# Designing a helical minibinder against ribosomal RNA large subunit methyltransferase H

This site on ribosomal RNA large subunit methyltransferase H, from a bacterium of the FCB group, asks a binder to cover nonpolar surface while accommodating the charges around it. Leucines and isoleucines lie among arginines, acidic residues and exposed loop backbone, all spread across helices, strands and loops.

Target sequence: MQITLLAVGKCRKPYLKEGVSDYVDRIRRYASLEHIEVREEPTPGKGAAGNALCRDILRRLPKNAFIVALDPAGASCSSDGLARRIQRTGLEGIGRIAFVVGGPSGLSSRVIRCADWRLSLSSFTFPHEIARLVLLEQIYRAFTIIRGEPYHR

Starting binder sequence: SSAEFRRRAAELRIRILREYRAEMRALRAEFREKKREIRANAKSKEEAAELIDDYKDEYKMWVQQAKLRKRAKLNYNKYELSQKLEAAAQ

In silico complex, binder last:
Amino acid sequence: MQITLLAVGKCRKPYLKEGVSDYVDRIRRYASLEHIEVREEPTPGKGAAGNALCRDILRRLPKNAFIVALDPAGASCSSDGLARRIQRTGLEGIGRIAFVVGGPSGLSSRVIRCADWRLSLSSFTFPHEIARLVLLEQIYRAFTIIRGEPYHR
Amino acid sequence: SSAEFRRRAAELRIRILREYRAEMRALRAEFREKKREIRANAKSKEEAAELIDDYKDEYKMWVQQAKLRKRAKLNYNKYELSQKLEAAAQ
């Protein structure tokens, strides 16, 4: 299984960079992981500037991947549910899952339209850098569930 | 029975392909309508061509995802049938 994390914006806070790096390294014990950061435009969602971000995201998304968009209005799932989705994607003959995380302004509807699954991490609202870290922790947790390793209780 | 499992898998395969064809028809119709809208509202033929090219990149991504979903559903249908037949043979 191959994982792509496509995130809008840079992770700026040092403690978040360290946390992100830690879970990226942990996930890499189970799967290849590509972490892509795209720049958010100063005036998101307006005119040509909004189109440029959307086009950059769509251009950078991997071909032939199951696409998960983080969306507060999306469906929730348990940690076991995420693990089952990852396993099922492999059984479906799809070798890559791409997770897309928006910046402060969220993801445009045009990007969300490309998603095979719109995922909500929580009914709480998180800053985008925190959401990225939480997602990475949950991806790692899902792999420990799949492999039957002690971590998830 | 094995025959019932095979019939249900065949019916699902037909439904998956029918849904894919319907999705593709809808995507093509939407693209045609979007092109008409762009041509009606653009300031020049040159601007219209640029806007149509931009939309075409999105359209190609949606078509690719539709093909992927069809392939995924067909693969999983075969997998499930295989599992049901194996269980019935035990």
């Amino acid at each position: 299984m191959q994982i792509t994390l496509l995130a809008v914006g840079k992770c700026r806070k040092p403690y978040l960079k360290e946390g992100v790096s830690d879970y990226v390294d942990r996930i890499r014990r189970y799967a290849s992981l590509e972490h892509i950061e795209v720049r958010e435009e100063p005036t998101p969602g307006k005119g040509a500037a909004g189109n440029a971000l959307c086009r950059d995201i769509l251009r950078r998304l991997p071909k032939n991947a199951f696409i998960v968009a983080l969306d507060p209005a999306g469906a929730s799932c348990s940690s076991d549910g995420l693990a089952r989705r990852i396993q099922r994607t492999g059984l479906e003959g799809i070798g890559r899952i791409a997770f897309v995380v928006g910046g402060p302004s969220g993801l445009s509807s045009r990007v969300i339209r490309c998603a095979d699954w719109r995922l909500s991490l929580s009914s709480f609202t998180f800053p985008h850098e925190i959401a990225r870290l939480v997602l990475l922790e949950q991806i790692y947790r899902a792999f420990t569930i799949i492999r039957g390793e002690p971590y998830h209780r | 029975s094995s025959a019932e499992f095979r019939r249900r898998a065949a019916e699902l395969r037909i439904r998956i392909l029918r849904e894919y064809r319907a999705e593709m028809r809808a995507l093509r119709a939407e693209f045609r309508e979007k092109k008409r809208e762009i041509r009606a509202n653009a300031k020049s033929k040159e601007e219209a061509a640029e806007l149509i090219d931009d939309y075409k990149d999105e359209y190609k991504m949606w078509v690719q995802q539709a093909k992927l979903r069809k392939r995924a559903k067909l693969n999983y249908n075969k997998y499930e049938l295989s599992q049901k037949l194996e269980a019935a043979a035990q």

The complexes described here are computer models, and every binding outcome is a prediction from them, not a measurement.

The 90-residue binder lays its second helix along the site, while its first helix contributes a salt bridge from Glu30. Each mutant is made from the template, meaning the best design so far, and is compared with it. All changes are in the binder.

## 1. Lys78Arg

In silico, the Lys78Arg mutant's affinity is on par with the template's. This helix 2 position has no lasting contact with the target as either lysine or arginine, and the charge is conserved. The template keeps Lys78.

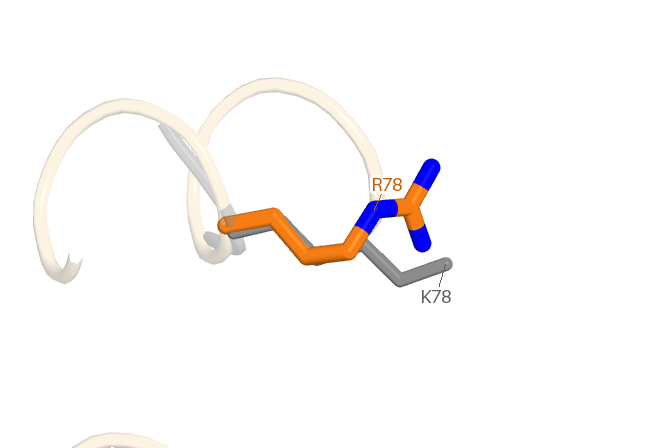
Lys78Arg, with the old side chain in gray and the new one in orange; target residues, blue in close-ups, are too distant to appear here. Each close-up shows one of several predicted models, with close polar atoms joined by dashes; the description keeps to bonds found in a majority of the models.

## 2. Arg71Phe

Modeling suggests that, with Arg71Phe, the binder gains affinity for the target. Arg71, on helix 2, only grazes target Asn64 and Glu92, whereas the phenylalanine rests against target Gly93. Glycine leaves the loop backbone accessible, and a flat ring probably covers it better than a flexible, charged chain does. This mutant becomes the template.

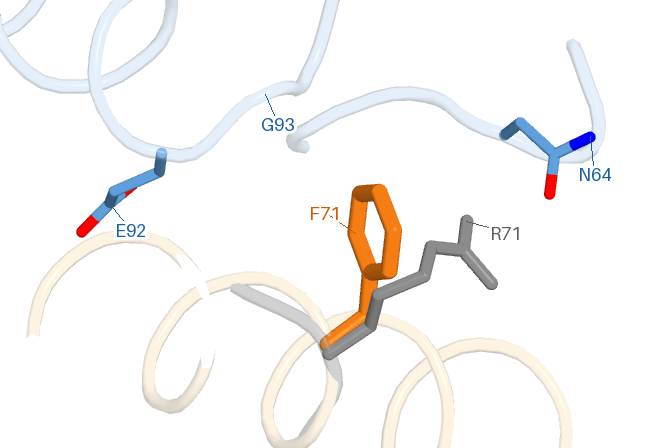
Arg71Phe with target Asn64, Glu92 and Gly93.

## 3. Met61Phe

Carrying Met61Phe, the binder is predicted to bind like the template. Met61, on helix 2, sits against target Leu61 and Cys114. The ring keeps these partners and adds target Leu58 and Ile67, but binder Gln65 loses its own contact with Ile67. Gain and loss may cancel, and Met61 stays.

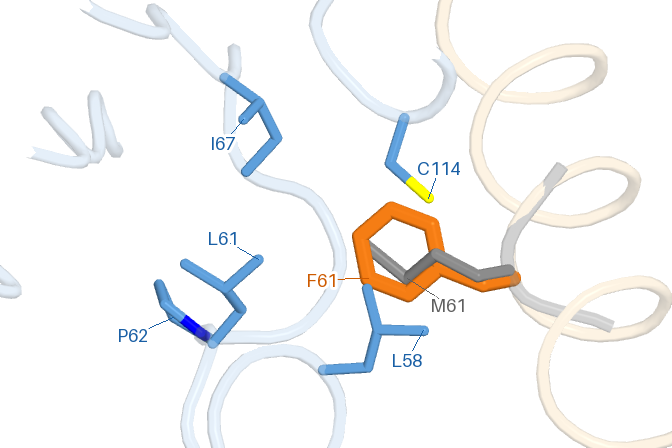
Met61Phe with target Leu58, Leu61, Pro62, Ile67 and Cys114.

## 4. Glu30Asp

For Glu30Asp, the model expects binding to fall. Both acids form a salt bridge from helix 1 to target Arg113, and binder Trp62 even gains contact with target Arg110, so the contacts alone do not explain the decline. The shorter aspartate may make the bridge with poorer geometry. Glu30 is retained.

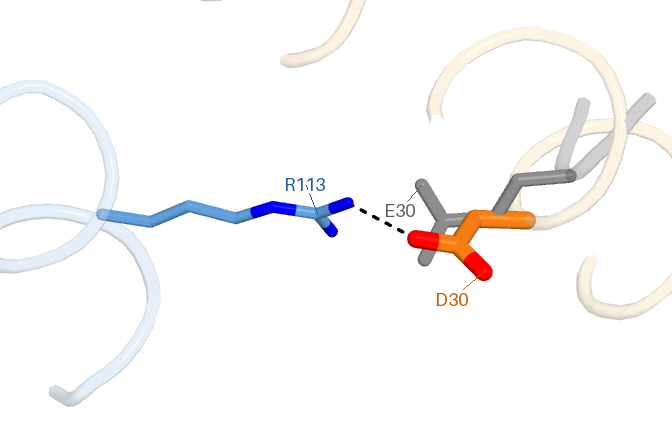
Glu30Asp beside target Arg113.

## 5. Asn75Asp

Evaluating Asn75Asp computationally suggests much poorer binding to the target. Asn75, on helix 2, lies against target Glu92 and hydrogen bonds to its backbone. The mutant cannot be placed reliably on the target, so its contacts are unknown. A likely cause is that aspartate lacks the amide's hydrogen bond donor and brings negative charge next to a glutamate. The change is dropped.

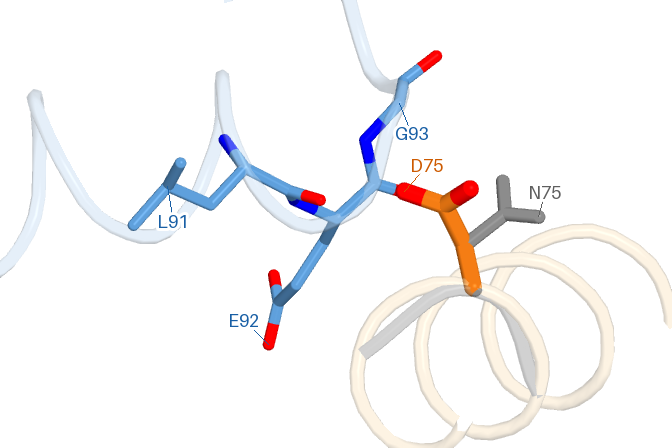
Asn75Asp, overlaid on the template's pose, with target Leu91, Glu92 and Gly93.

## 6. Arg69Asn

The computed affinity of the Arg69Asn mutant declines sharply relative to the template. Arg69, on helix 2, forms a salt bridge with target Asp116, and the mutant yields no dependable bound arrangement. Asparagine is neutral and much shorter, so it presumably cannot replace that pairing. Arg69 stays.

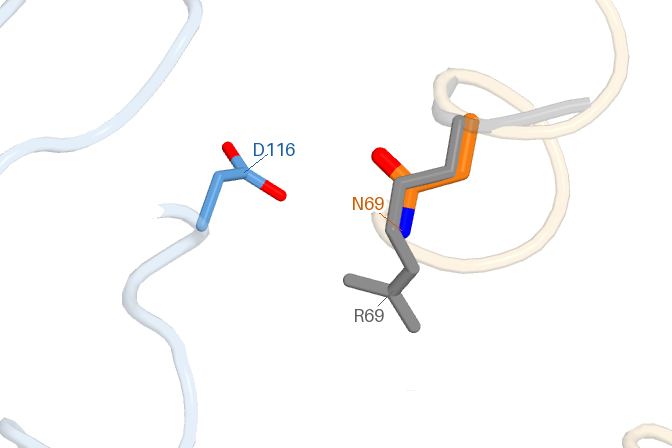
Arg69Asn, superimposed on the template's pose, with target Asp116.

## 7. Glu30Met

Modeling suggests that Glu30Met costs the binder a great deal of affinity. Methionine still touches target Arg113, but nonpolar contact replaces the salt bridge. Together with Glu30Asp, this implies that both charge and reach matter here in the current template, with loss of the charge the more costly. The template is unchanged.

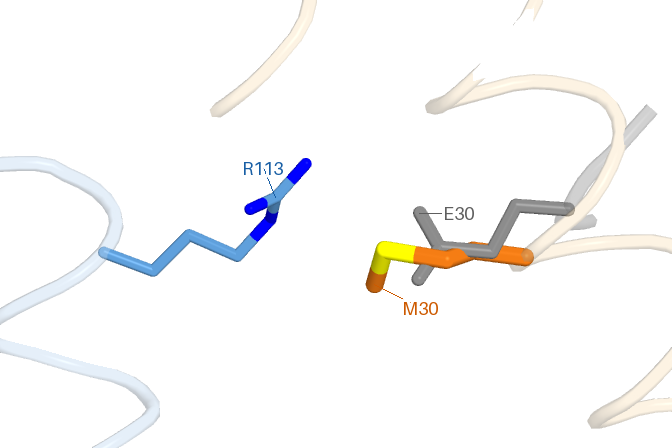
Glu30Met beside target Arg113.

## 8. Leu68Lys and Tyr79Trp

Carrying Leu68Lys and Tyr79Trp, both on helix 2, the binder is expected to bind worse than the template. Leu68 nestles among target Asn64, Ala65 and Ile94. Lysine gives up Asn64 but adds a hydrogen bond to the Ala65 backbone and a salt bridge to target Asp116. Either aromatic residue at position 79 leans on target Leu91.

Nearby, binder Trp62 loses target Cys114, while binder Gln65 leaves target Ala65 and Ile67 to bond with the Cys114 backbone. The lysine may be displacing Gln65, although neither change is tested alone. Neither is carried forward.

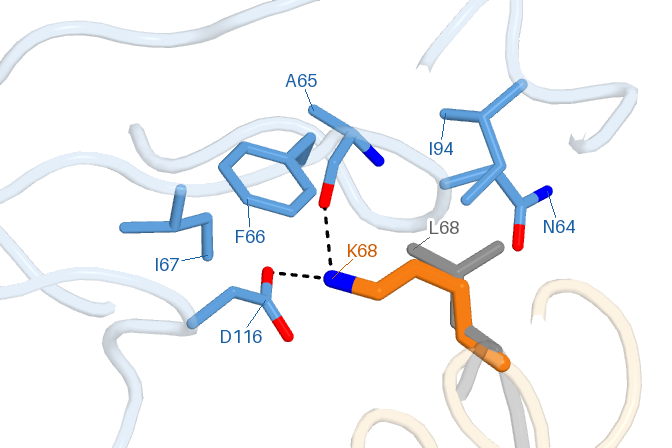
Leu68Lys with target Asn64, Ala65, Phe66, Ile67, Ile94 and Asp116.

## 9. Arg69Lys

For Arg69Lys, the model expects binding to fall steeply. Lysine keeps the positive charge but has no stable contact with target Asp116, and binder Gln65 loses its hydrogen bond to the backbone of target Ala65. Since asparagine also fares badly, the position seems to need arginine's reach and broad guanidinium group. Arg69 remains.

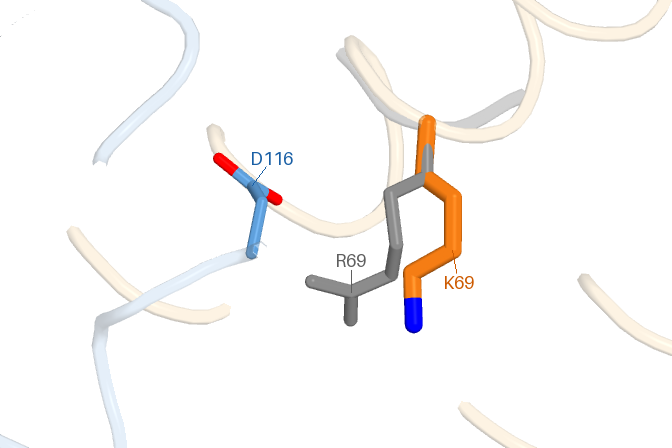
Arg69Lys near target Asp116.

## 10. Gln65Asn

Assessing Gln65Asn in the model suggests far poorer binding. From helix 2, Gln65 hydrogen bonds to target Asp116 and the backbone of target Ala65 while resting on target Ile67. Asparagine exchanges all this for a hydrogen bond to the backbone of target Cys114. The same amide on a chain one methylene shorter apparently cannot reach the original partners. The template keeps Gln65.

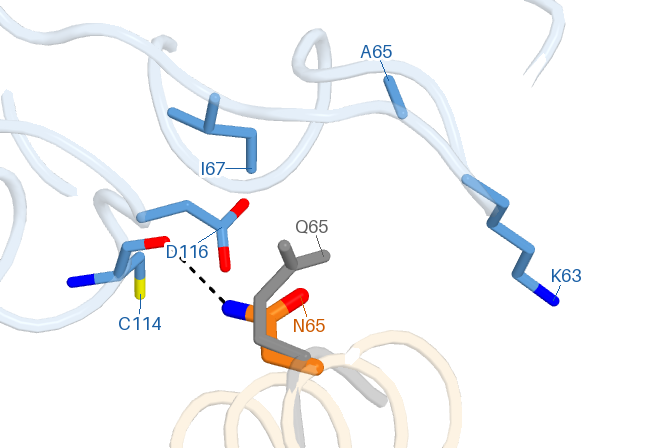
Gln65Asn with target Lys63, Ala65, Ile67, Cys114 and Asp116.

## 11. Trp62Arg

In silico, the Trp62Arg mutant's affinity improves over the template's. Like the tryptophan, this helix 2 arginine lies against target Arg113 and Cys114. It brings a like charge close to Arg113, however, and binder Glu30 loses its salt bridge to that residue.

In return, binder Asp54 gains a salt bridge and a backbone hydrogen bond with target Arg110, and binder Asp57 pairs with target Arg59. The benefit may therefore come from a wider adjustment of the interface. This mutant becomes the template.

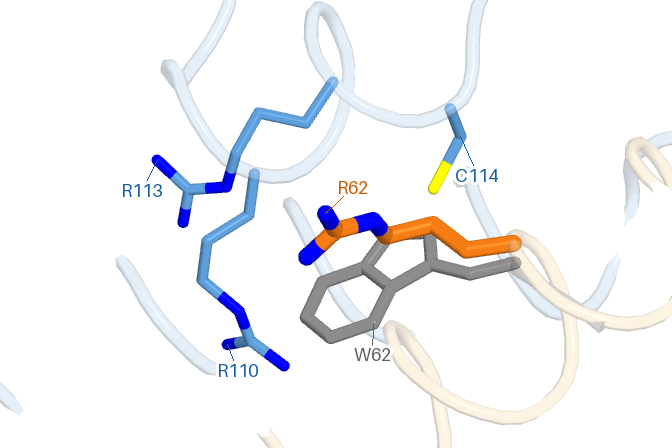
Trp62Arg with target Arg110, Arg113 and Cys114.

## 12. Ala3Arg

Modeling suggests that, with Ala3Arg, the binder retains its affinity. Position 3 is near the start of helix 1, where neither side chain engages the target consistently. The change is not kept.

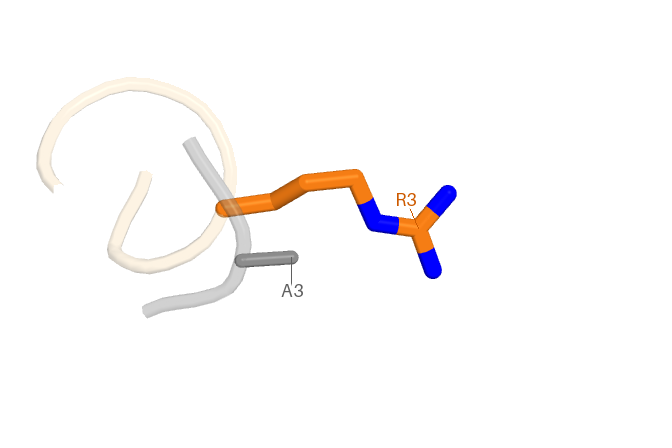
Ala3Arg, with no target residue near enough to be drawn.

## 13. Asp54Leu and Asp57Ile

Carrying Asp54Leu and Asp57Ile, the binder is predicted to bind better than the template. Both helix 2 aspartates form salt bridges with target Arg55, while Asp54 also pairs with target Arg110 and Asp57 with target Arg59. In their place, Leu54 fits against target Asn51, Arg55 and Arg110, and Ile57 against target Arg55 and Leu58. Binder Asp53 takes over the pairing with Arg55.

Exposed salt bridges compete with water, so covering the nonpolar parts of these residues may be worth more, especially when a neighbor still answers the charge. Both changes enter the template together.

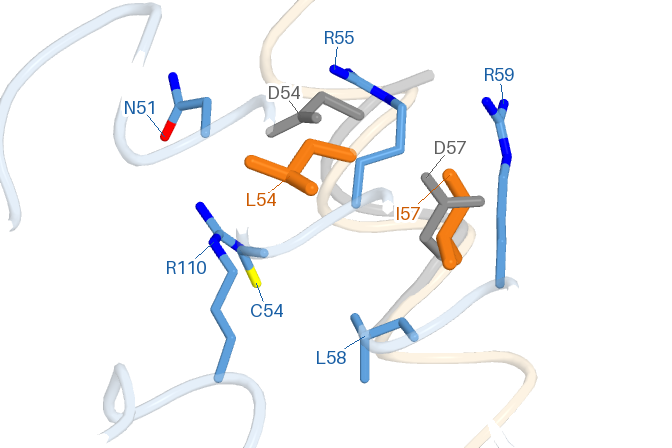
Asp54Leu and Asp57Ile with target Asn51, Cys54, Arg55, Leu58, Arg59 and Arg110.

## 14. Ala72Gly

For Ala72Gly, the model expects binding to hold. Removing this helix 2 methyl group leaves only faint contact with target Glu92 and Ile94. Binder Phe71 now reaches Ile94 and binder Arg69 settles against target Asp116, which may compensate. Ala72 stays.

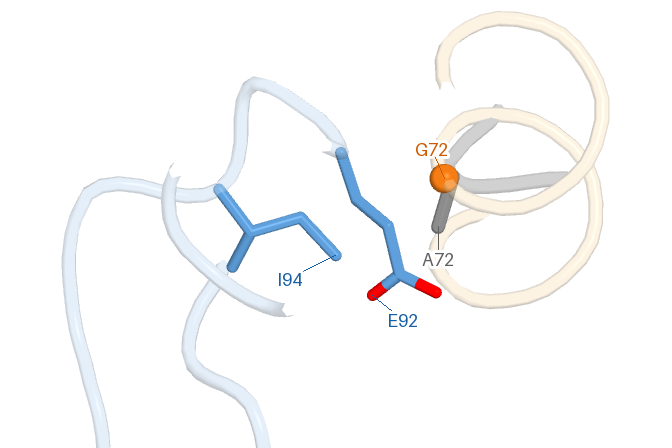
Ala72Gly with target Glu92 and Ile94.

## 15. Gln65Arg

Evaluating Gln65Arg computationally suggests unchanged binding. Arginine preserves the contacts with target Ala65 and Ile67, meets target Asp116 through a salt bridge, and adds target Cys114 and the backbone of target Lys63. Elsewhere, binder Phe71 gains target Ile94 and binder Met61 loses target Leu61. Unlike asparagine, arginine reaches glutamine's partners, which probably explains why it is tolerated. Gln65 is retained.

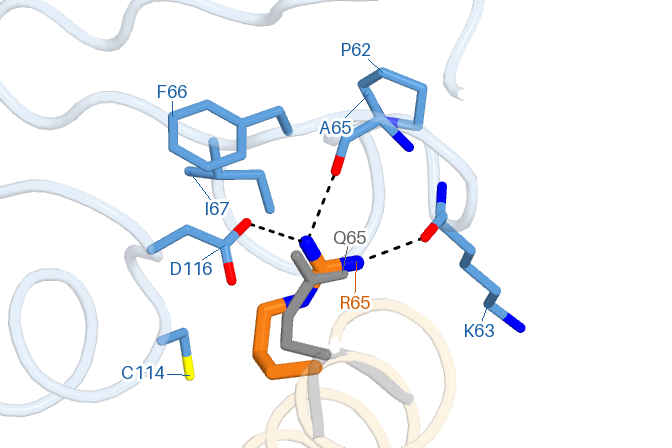
Gln65Arg among target residues including Lys63, Ala65, Ile67, Cys114 and Asp116.

## 16. Leu54Asp and Gln64Ala

With Leu54Asp and Gln64Ala, computed affinity is on par with the template's. Asp54 recovers its salt bridges to target Arg55 and Arg110 and hydrogen bonds to target Asn51, while binder Asp53 releases Arg55. Further along helix 2, Ala64 loses the glutamine's contact with target Lys63. Binder Leu51 also picks up target Ala48.

Tolerance of aspartate hints that Ile57 matters more than Leu54 in mutant 13, but the accompanying Gln64Ala leaves this uncertain. Neither change is adopted.

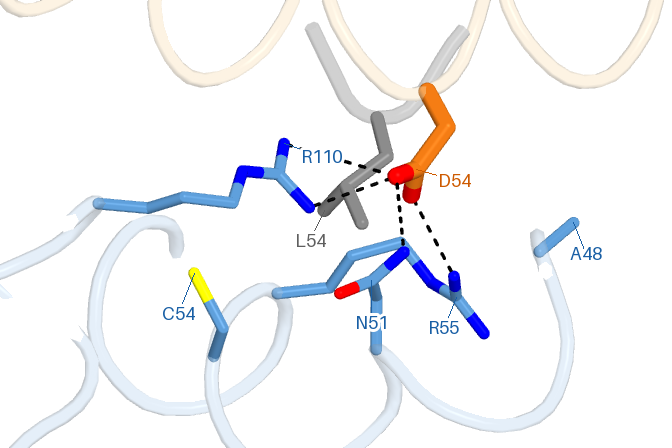
Leu54Asp with target Ala48, Asn51, Cys54, Arg55 and Arg110.

## 17. Leu54Ile

Modeling suggests that the binder keeps its affinity with Leu54Ile. Isoleucine contacts target Asn51, Arg55 and Arg110 as leucine does, and also touches target Cys54. This surface appears indifferent to where the side chain branches. Leu54 stays.

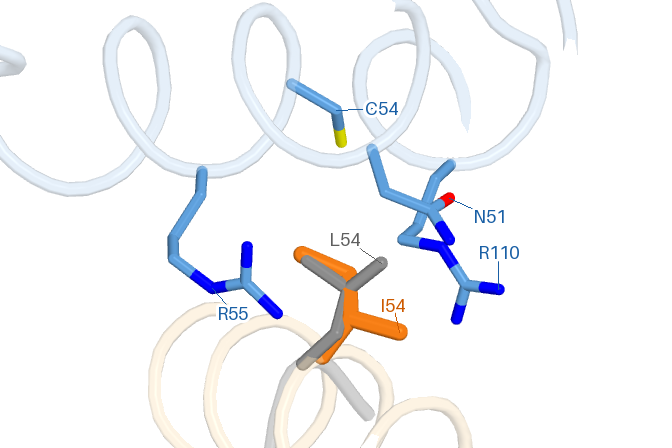
Leu54Ile with target Asn51, Cys54, Arg55 and Arg110.

## The resulting design

The best design overall is mutant 13, which carries Asp54Leu, Asp57Ile, Trp62Arg and Arg71Phe. It is predicted to bind far better than the starting binder, and its interface is modeled with confidence.

Final sequence: SSAEFRRRAAELRIRILREYRAEMRALRAEFREKKREIRANAKSKEEAAELIDLYKIEYKMRVQQAKLRKFAKLNYNKYELSQKLEAAAQ

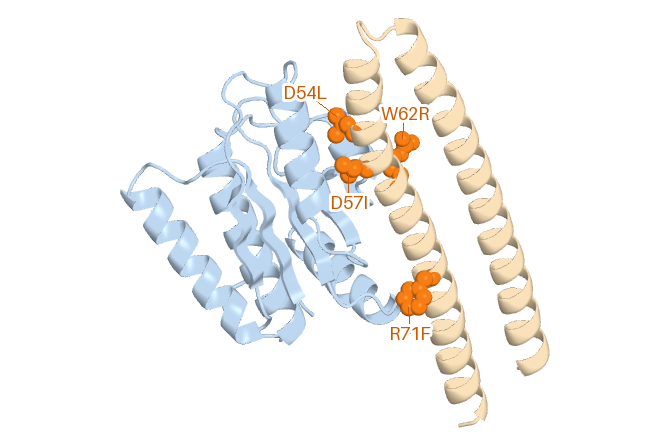
The whole final complex, with the target in pale blue, the binder in pale orange and the side chains that differ from the start as orange spheres.

## What the target wants from a binder

The predictions favor a helix with precisely placed polar side chains. These are Arg69 for target Asp116, the neutral amide of Asn75 for the backbone of target Glu92, and glutamine or arginine at position 65 to reach target Ala65, Ile67 and Asp116.

Around them, the predictions favor nonpolar cover: Phe71 over target Gly93, methionine or phenylalanine at 61 against target Leu61 and Cys114, and Leu54 with Ile57 near target Arg55, though position 54 is permissive. In the best design, binder Leu68 also covers target Ile94, and binder Tyr76 and Tyr79 cover target Leu91. Arginine is preferred to tryptophan at 62, despite the neighboring target Arg113.

The models argue against shortening Gln65, replacing Arg69 even with lysine, placing an acid at 75, or combining Leu68Lys with Tyr79Trp. They also prefer glutamate to aspartate or methionine at 30, although those comparisons precede the loss of its salt bridge. At these polar positions, a chemically similar side chain is no guarantee of similar predicted binding.